Biochemist: This site mixes greasy side chains with charged ones and exposed backbone, so a binder has to cover hydrophobic surface without stranding polar groups. The target is a peptidyl-prolyl cis-trans isomerase from Candidatus Ornithobacterium hominis, possibly just one domain of it.

Target sequence: MEYSKQINRNLNDAENQKIQTYIKNQNLKFIETNSGFYMTPTDLSGNLPQEGDEVTFRYGVENLEKEIIYNEEEIGDLEIELGKSLIPIGLEYALKRMSPGETASVILPSGLAYALQGDGKKIKADEVLVFKLKLKEIQSK

The starting design is a 70-residue, three-helix minibinder: SLEEELRAKRREKYELIRELARADGYFGGLIEGVKIVKAREELDPETREKLERVFELKREIAAIREEMLQ

The two are predicted to dock like this:
Amino acid sequence: MEYSKQINRNLNDAENQKIQTYIKNQNLKFIETNSGFYMTPTDLSGNLPQEGDEVTFRYGVENLEKEIIYNEEEIGDLEIELGKSLIPIGLEYALKRMSPGETASVILPSGLAYALQGDGKKIKADEVLVFKLKLKEIQSK
Amino acid sequence: SLEEELRAKRREKYELIRELARADGYFGGLIEGVKIVKAREELDPETREKLERVFELKREIAAIREEMLQ
């Protein structure tokens, strides 16, 4: 347990150091969420999606070197049910902090994105990802 | 251990997603999540069971990760 926790903490520390370096190089304020990811501020007093809601959104994906992995035009509009989707859990968390019409830059540690295996395509294992996220619509159930 | 459990659940989720992608072809396109969610009511019972297991694994993995970060 403790040896395993020490190794796991070292991996998280390495990713966090890269994230902090990235944030310093931005002209944007990032907040740390209680789920362990970072995003630019949003209007939390607005109409926020909940579990079971359908949402329409778009995103682009970059790595911490600002290299584009997937652009938003390539992905297009997506519609999911929160809690029952194949997108990374970190994106579901981020969408719940946004109101329709908002955009945000969302930094996901690999554990909240594609973790050790990647997506089997352009996203590699152990990759910290930056999502340029746009929430368009909420259809409450 | 929590780390072994986490690694095993992440591997299981990854394998299920790859199986779903091969069966439906959705993961080869740009609209993967939307198409699978919209078509799930029409999926055979085996494919639907795999999808529900993926949703369960996402929640379990998140819970284990949070425990390990404390």

Structural biologist: Every structure and binding effect here is computed, not measured. Each candidate makes replacements in the binder and is compared with the best design so far.

Biochemist: Rate glutamate 66 to glutamine: does it help, hurt or make no difference?

Structural biologist: It is predicted to help. Glu66, on the binder's third helix, only grazes target Tyr93, whereas Gln66 hydrogen-bonds to the backbone of target Asn34. An amide can donate a hydrogen bond and a carboxylate cannot, which may explain the gain. This becomes the best design so far.

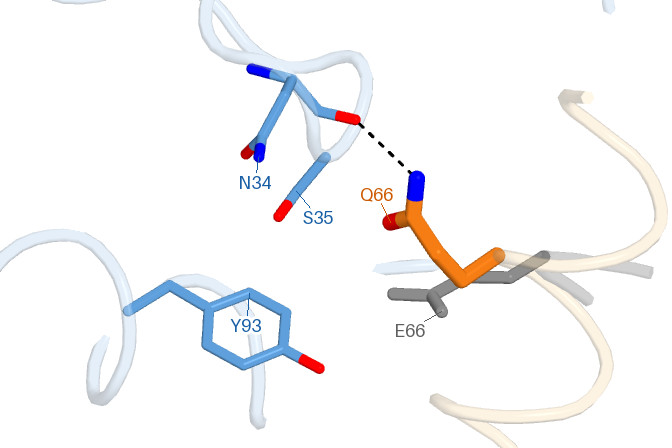
Glutamate 66 to glutamine near target Asn34, Ser35 and Tyr93, with the old side chain gray, the new one orange and target residues blue. In every panel, a dashed line is a polar contact in that particular model; only those that persist from model to model count as bonds in the text.

Biochemist: Do tyrosine 14 to phenylalanine, valine 54 to arginine and arginine 65 to lysine together improve complementarity?

Structural biologist: No, predicted binding is far worse. Beforehand, binder Tyr14 rests on target Gln117, Val54 on target Leu86, and Arg65 on target Leu112 while hydrogen-bonding to the target's Ser35 backbone. Afterward, no reliable arrangement emerges. A charge beside Leu86 could be costly, but the replacements cannot be separated. All are dropped.

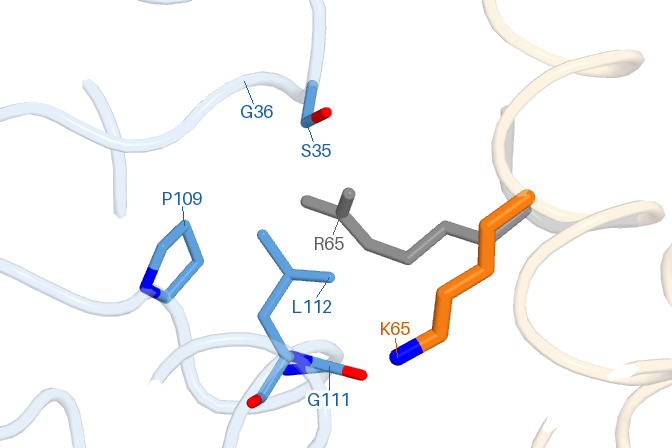
Arginine 65 to lysine, overlaid on the earlier pose, near target Ser35, Pro109 and Leu112.

Biochemist: What's the verdict on arginine 65 to tryptophan?

Structural biologist: Favorable, with stronger predicted binding. Binder Trp65 keeps the hydrogen bond to the target's Ser35 backbone and the contact with Leu112, and adds target Leu11, Pro109 and Gly111. The indole seems to suit this patch by pairing a donor with a broad nonpolar face. It carries forward.

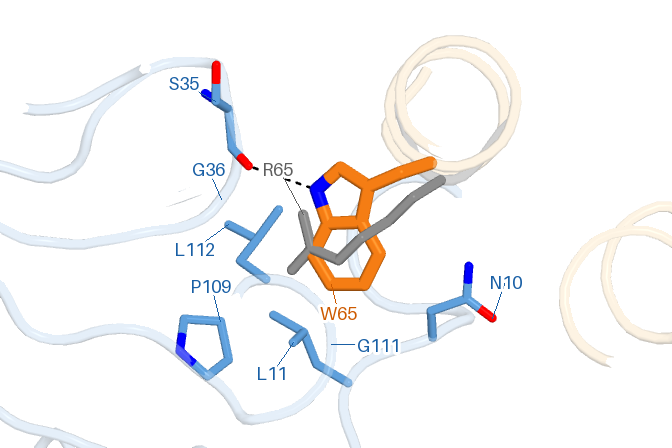
Arginine 65 to tryptophan among target Leu11, Ser35, Pro109, Gly111 and Leu112.

Biochemist: Say what valine 34 to phenylalanine with phenylalanine 55 to glutamate does to the interaction.

Structural biologist: The pair loosens the modelled interaction and shifts the pose. Binder position 34, on the second helix, trades target Leu78 for Leu86. On the third helix, Phe55 covers target Lys84, Ser85 and Leu86, but Glu55 reaches only Lys84. Lost coverage or the added bulk at 34 could be responsible. Neither stays.

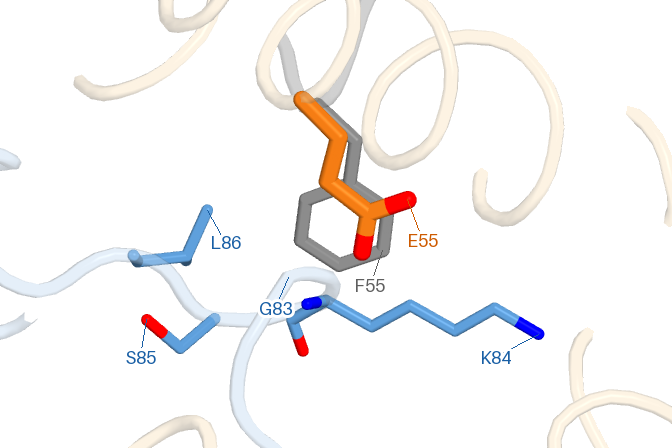
Phenylalanine 55 to glutamate beside target Lys84, Ser85 and Leu86.

Biochemist: How do you rate phenylalanine 27 to tyrosine with glutamine 66 to arginine?

Structural biologist: They are predicted to hurt. Phe27, in a binder loop, lies against target Asp119 and Gly120, which Tyr27 merely brushes. Arg66 touches target Ser35 but gives up the bond to Asn34, and binder Trp65 loses its hydrogen bond too. Those losses may be the cost, and both replacements are discarded.

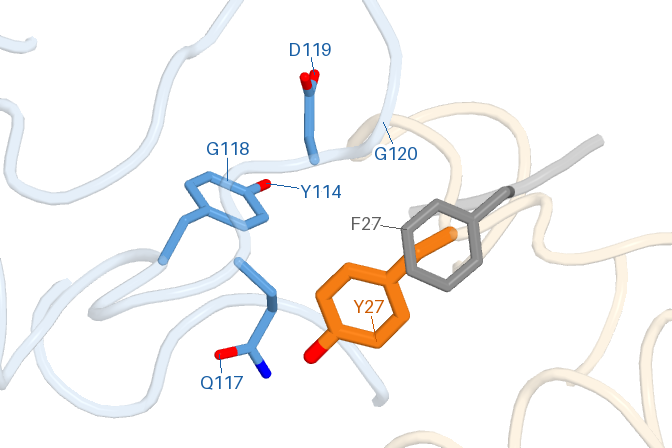
Phenylalanine 27 to tyrosine near target Asp119 and Gly120.

Biochemist: Is the fit improved by tyrosine 14 to alanine with lysine 58 to glutamine?

Structural biologist: No, computed binding worsens, and the pose moves. Binder Ala14 still meets target Gln117. Lys58, on the third helix, hydrogen-bonds to target Ser85 and the backbones of Ser85 and Ile87, leans on Ile89 and forms a salt bridge with Glu92. Gln58 retains only the Ser85 backbone bond, making it the likelier culprit. The pair is dropped.

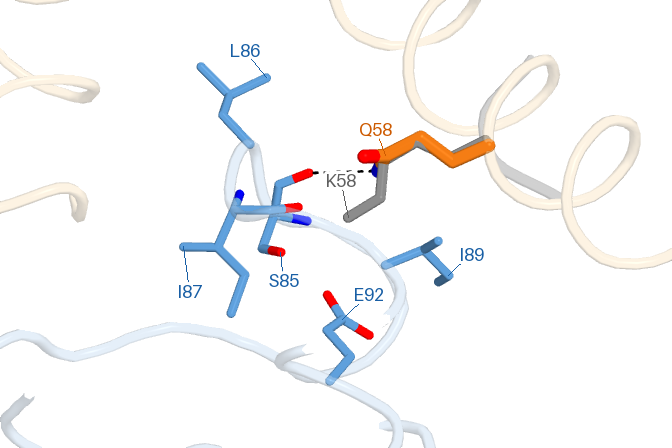
Lysine 58 to glutamine near target Ser85, Ile87, Ile89 and Glu92.

Biochemist: And the verdict on leucine 30 to phenylalanine?

Structural biologist: Indifferent, with no real predicted change. Leu30, on the binder's second helix, nestles among target Tyr59, Ile87, Pro88 and Leu91, while Phe30 just skims Leu86. The contacts do not explain why that costs so little. Leucine stays.

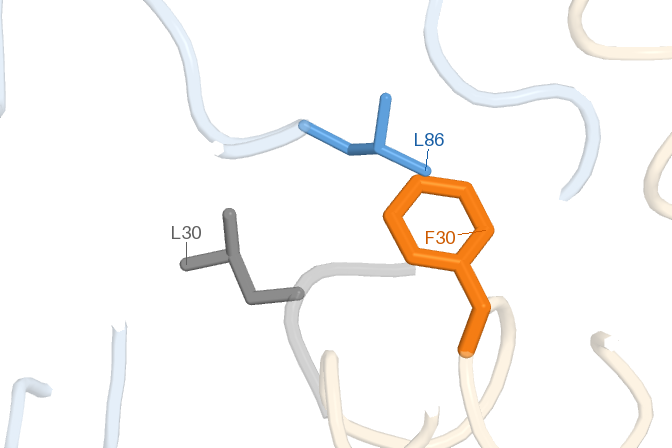
Leucine 30 to phenylalanine near target Leu86, with the old binder overlaid on the new pose.

Biochemist: What does glycine 28 to leucine do to the interaction?

Structural biologist: Nothing notable; the modelled interaction holds. Gly28, in the binder's loop, is only fleetingly near target Tyr114 and Asp119, and Leu28 finds no lasting partner. Its extra nonpolar surface apparently goes unused, and it is not adopted.

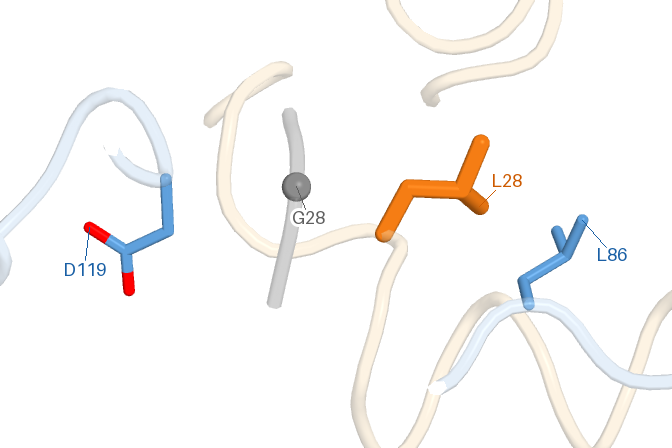
Glycine 28 to leucine, shown with target Leu86 and Asp119.

Biochemist: Rate phenylalanine 55 to tyrosine, methionine 68 to phenylalanine and leucine 69 to valine together.

Structural biologist: Neutral in the prediction, though the pose shifts. Binder Tyr55 keeps target Lys84 and Ser85 but leaves Leu86. At the binder's tail, Phe68 gains target Lys5 and Asn8, while the shorter Val69 loses Leu69's hold on target Ile7, Ser35 and Gly36. Gains and losses may cancel. None is retained.

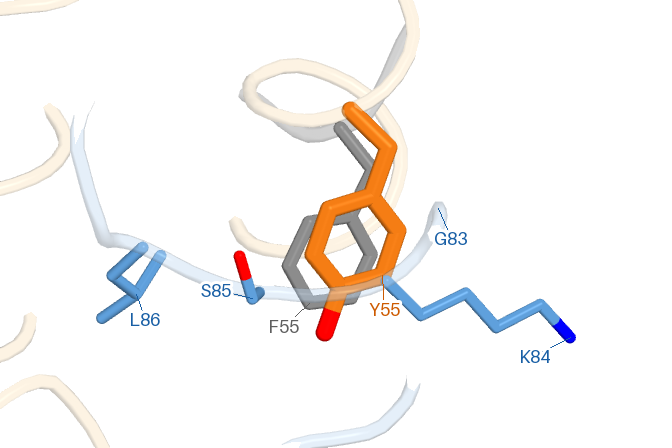
Phenylalanine 55 to tyrosine beside target Lys84, Ser85 and Leu86.

Biochemist: Does tyrosine 14 to phenylalanine alone improve complementarity?

Structural biologist: No, predicted binding is essentially unchanged. Either ring, projecting from the binder's first helix, rests on target Gln117, so the hydroxyl seems to add little in this design. Tyrosine remains.

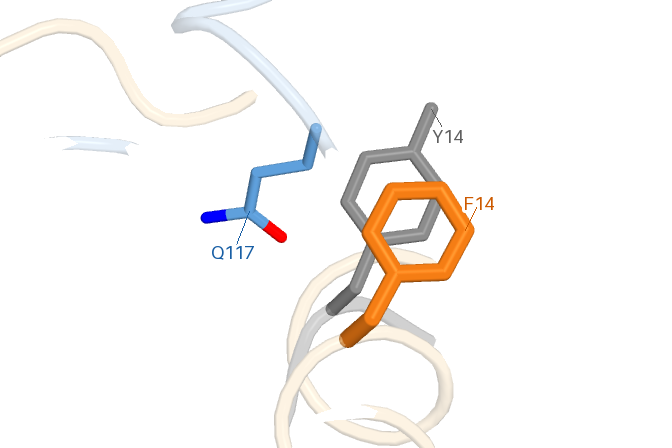
Tyrosine 14 to phenylalanine against target Gln117.

Biochemist: What's the verdict on glutamate 3 to aspartate with methionine 68 to leucine?

Structural biologist: Indifferent: computed binding is about the same, despite a shifted pose. Binder Glu3 has no consistent partner here, and Asp3 only grazes target Ser4, Ile7 and Asn8. Leu68 settles against target Asn8, where Met68 brushes Ile7. Both positions look peripheral, and neither replacement is kept.

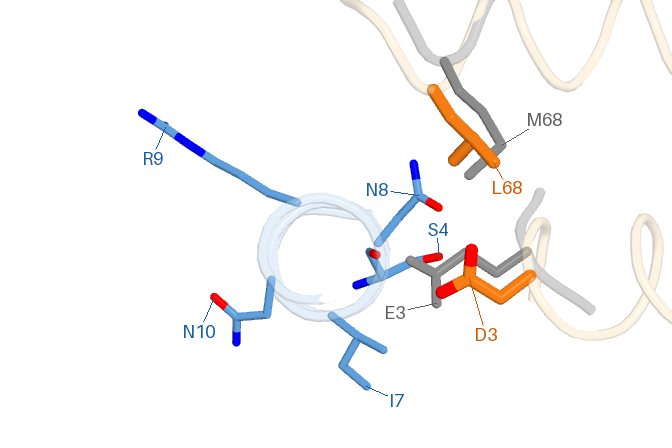
Glutamate 3 to aspartate and methionine 68 to leucine near target Ser4, Ile7 and Asn8.

Biochemist: Tell me what tyrosine 14 to serine with lysine 58 to methionine does.

Structural biologist: It loosens the predicted interaction. Binder Ser14 swaps ring packing for a hydrogen bond to target Gln117. Met58 touches target Leu86 but, lacking an ammonium group, forfeits lysine's hydrogen bonds and the salt bridge to target Glu92. That seems the larger loss, although position 14 is again a confounder. Both are set aside.

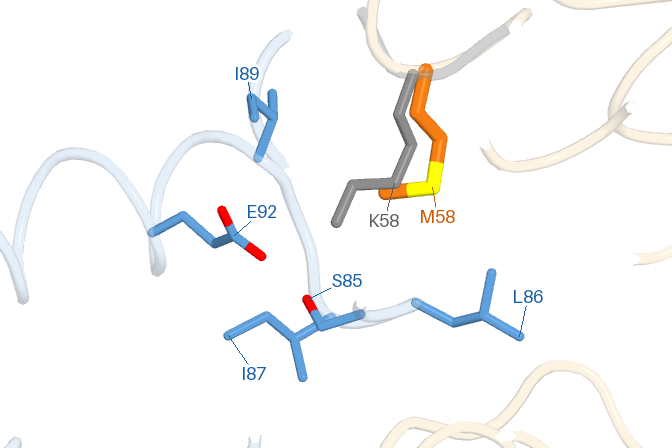
Lysine 58 to methionine near target Ser85, Leu86, Ile87 and Glu92.

Biochemist: Rate the combination of arginine 10 to phenylalanine, glycine 28 to proline and phenylalanine 55 to tyrosine.

Structural biologist: It is predicted to help. Phe10, on the binder's first helix, gives up arginine's hydrogen bond to the target's Gly111 backbone but still covers Gly111 and Ala115. Pro28 skims target Lys121 and may stiffen the binder's loop, while Tyr55 keeps target Lys84 and Ser85. Binder Arg7 now reaches target Leu116 and forms a salt bridge with Asp126, and binder Tyr14 gains target Gly120. No single replacement can claim the credit, and all three enter the best design so far.

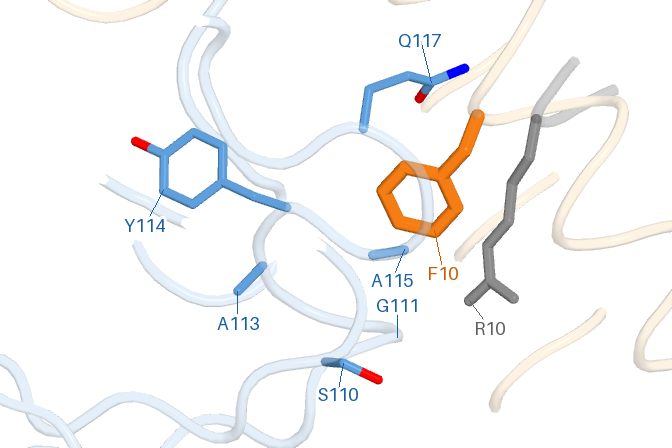
Arginine 10 to phenylalanine near target Gly111 and Ala115.

Biochemist: In this setting, does tyrosine 14 to phenylalanine improve the fit?

Structural biologist: No, this time modelled binding worsens. Both rings contact target Gln117 and Gly120, though binder Leu30 loses target Tyr114. The local contacts offer no explanation, but a replacement that is neutral in one design can evidently matter in another. Tyrosine stays.

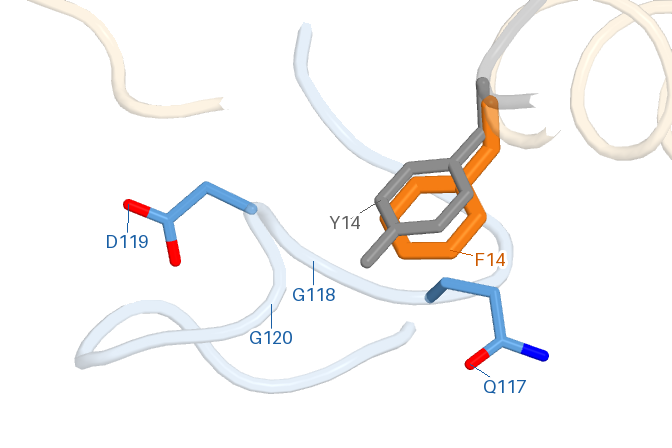
Tyrosine 14 to phenylalanine beside target Gln117 and Gly120.

Biochemist: What's the verdict on lysine 58 to phenylalanine?

Structural biologist: Unfavorable, with far weaker predicted binding and no dependable pose. A phenyl ring can neither donate hydrogen bonds to target Ser85 and Ile87 nor pair with Glu92. Together with the glutamine and methionine candidates, this suggests that the spot needs a charged donor on a flexible stem. Binder Lys58 remains.

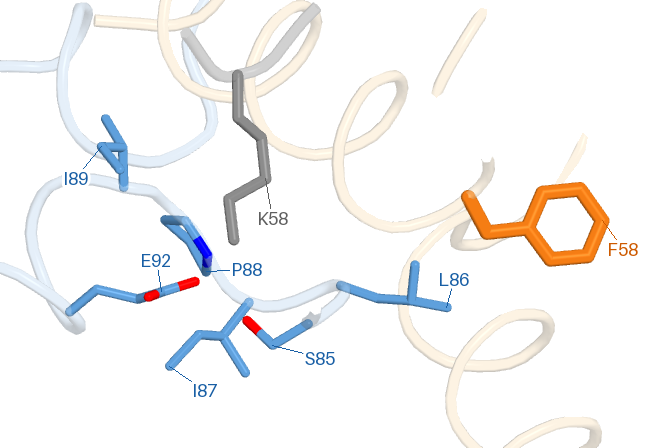
Lysine 58 to phenylalanine, overlaid on the earlier pose, near target Ser85, Ile87 and Glu92.

Biochemist: Say what aspartate 24 to serine with tyrosine 55 to phenylalanine does.

Structural biologist: The computed interaction loosens. Binder loop position 24 has no stable target contact either way, and both rings at 55 lie on target Lys84 and Ser85. Elsewhere contacts reshuffle, with binder Tyr14 losing target Gly120 and binder Val34 losing target Leu86. The effect may be indirect, and either replacement could cause it. Neither is taken.

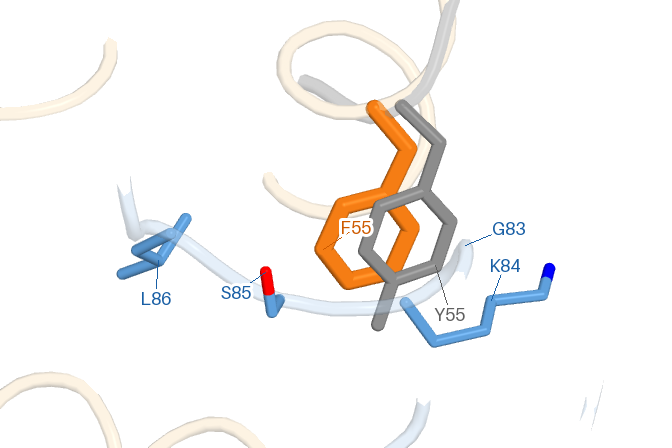
Tyrosine 55 to phenylalanine beside target Lys84 and Ser85.

Biochemist: How do you rate glutamate 3 to alanine with valine 54 to isoleucine?

Structural biologist: They help, by the prediction. Binder Glu3 now lies against target Leu11, and Ala3 gives that up. Val54 rests on target Leu86, whereas Ile54 only grazes Ser85 and Leu86. Thinner contacts do not account for a gain, though both new residues favor helices more than those they replace. The pair carries forward.

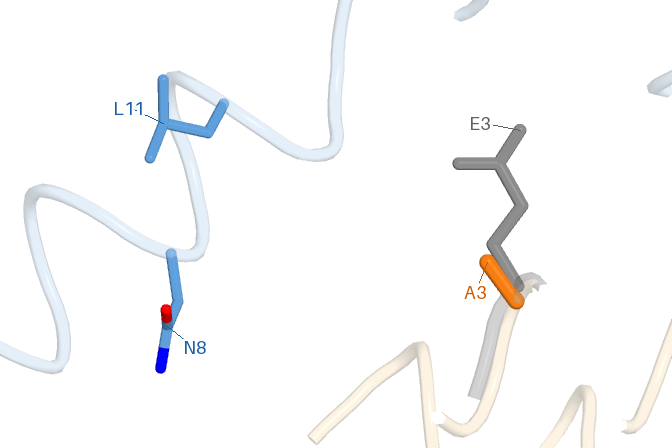
Glutamate 3 to alanine near target Asn8 and Leu11.

Biochemist: Does phenylalanine 10 to lysine improve complementarity?

Structural biologist: No, predicted binding is far worse, and the pose shifts. Binder Lys10 touches target Ala115 and Leu116 but leaves Gly111. Binder Arg7 loses its salt bridge to target Asp126, and binder Leu30 its backbone hydrogen bond to target Asp119. Arginine serves here in earlier designs, so coverage of Gly111 may matter more than charge. Phenylalanine stays.

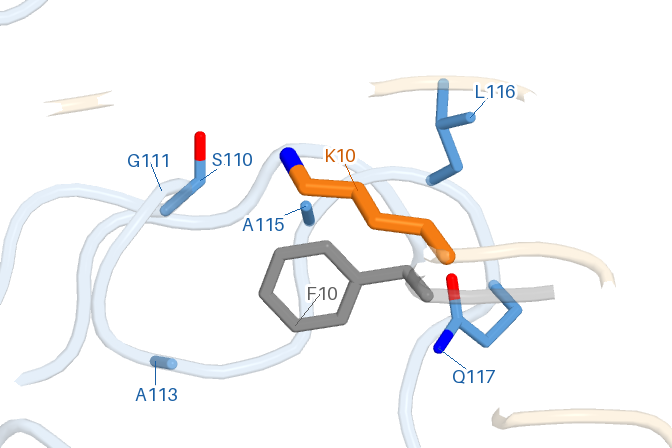
Phenylalanine 10 to lysine near target Gly111, Ala115 and Leu116.

Biochemist: What's the verdict on tyrosine 55 to methionine?

Structural biologist: Unfavorable, with much weaker computed binding. Binder Met55 keeps target Lys84 and Ser85 and even adds Leu86. However, binder Ile17 loses target Leu86, Val34 loses target Ile87, and Leu30 loses its backbone bond to target Asp119. A rigid ring may seat the binder in a way that a flexible chain cannot. Tyrosine is retained.

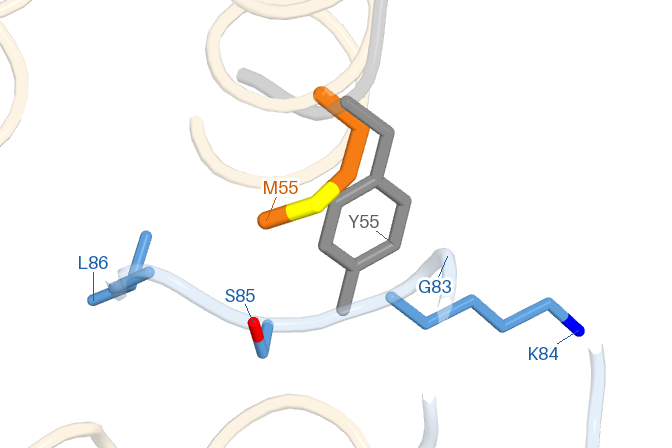
Tyrosine 55 to methionine beside target Lys84, Ser85 and Leu86.

Biochemist: Which design comes out best overall?

Structural biologist: The one carrying Ala3, Phe10, Pro28, Ile54, Tyr55, Trp65 and Gln66. It is predicted to bind far better than the start, with a confidently modelled interface.

Its sequence: SLAEELRAKFREKYELIRELARADGYFPGLIEGVKIVKAREELDPETREKLERIYELKREIAAIWQEMLQ

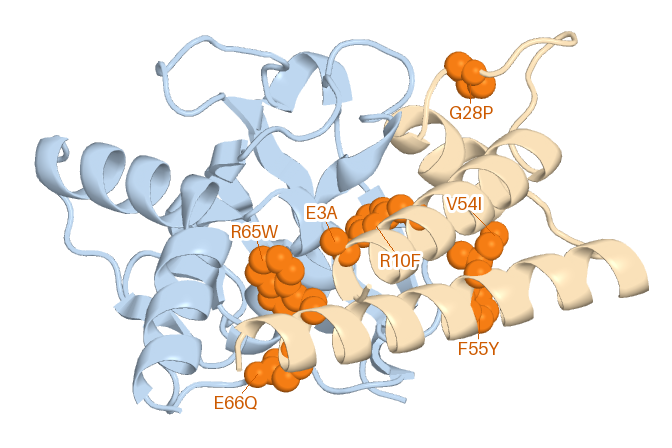
The final complex, with the target pale blue, the binder pale orange and side chains that differ from the start as orange spheres.

Biochemist: So what does this target want from a binder?

Structural biologist: On the binder's third helix, the predictions favor lysine at 58, bonding to target Ser85, Ile87 and Glu92, and a ring at 55, probably best as tyrosine, over target Lys84 and Ser85. They favor tryptophan at 65 against target Pro109, Gly111 and Leu112, and glutamine at 66 for the target's Asn34 backbone.

On the first helix, they favor phenylalanine at 10 over target Gly111 and Ala115, and tyrosine at 14 by target Gln117 and Gly120. Binder Arg7 pairs with target Asp126, and binder Ile17, Val34 and Val37 surround target Leu86, though no candidate tests these separately.

The predictions argue against uncharged residues at binder position 58, lysine at 10, and giving up the ring at 55. Extra bulk at 28 or 30 brings no predicted gain.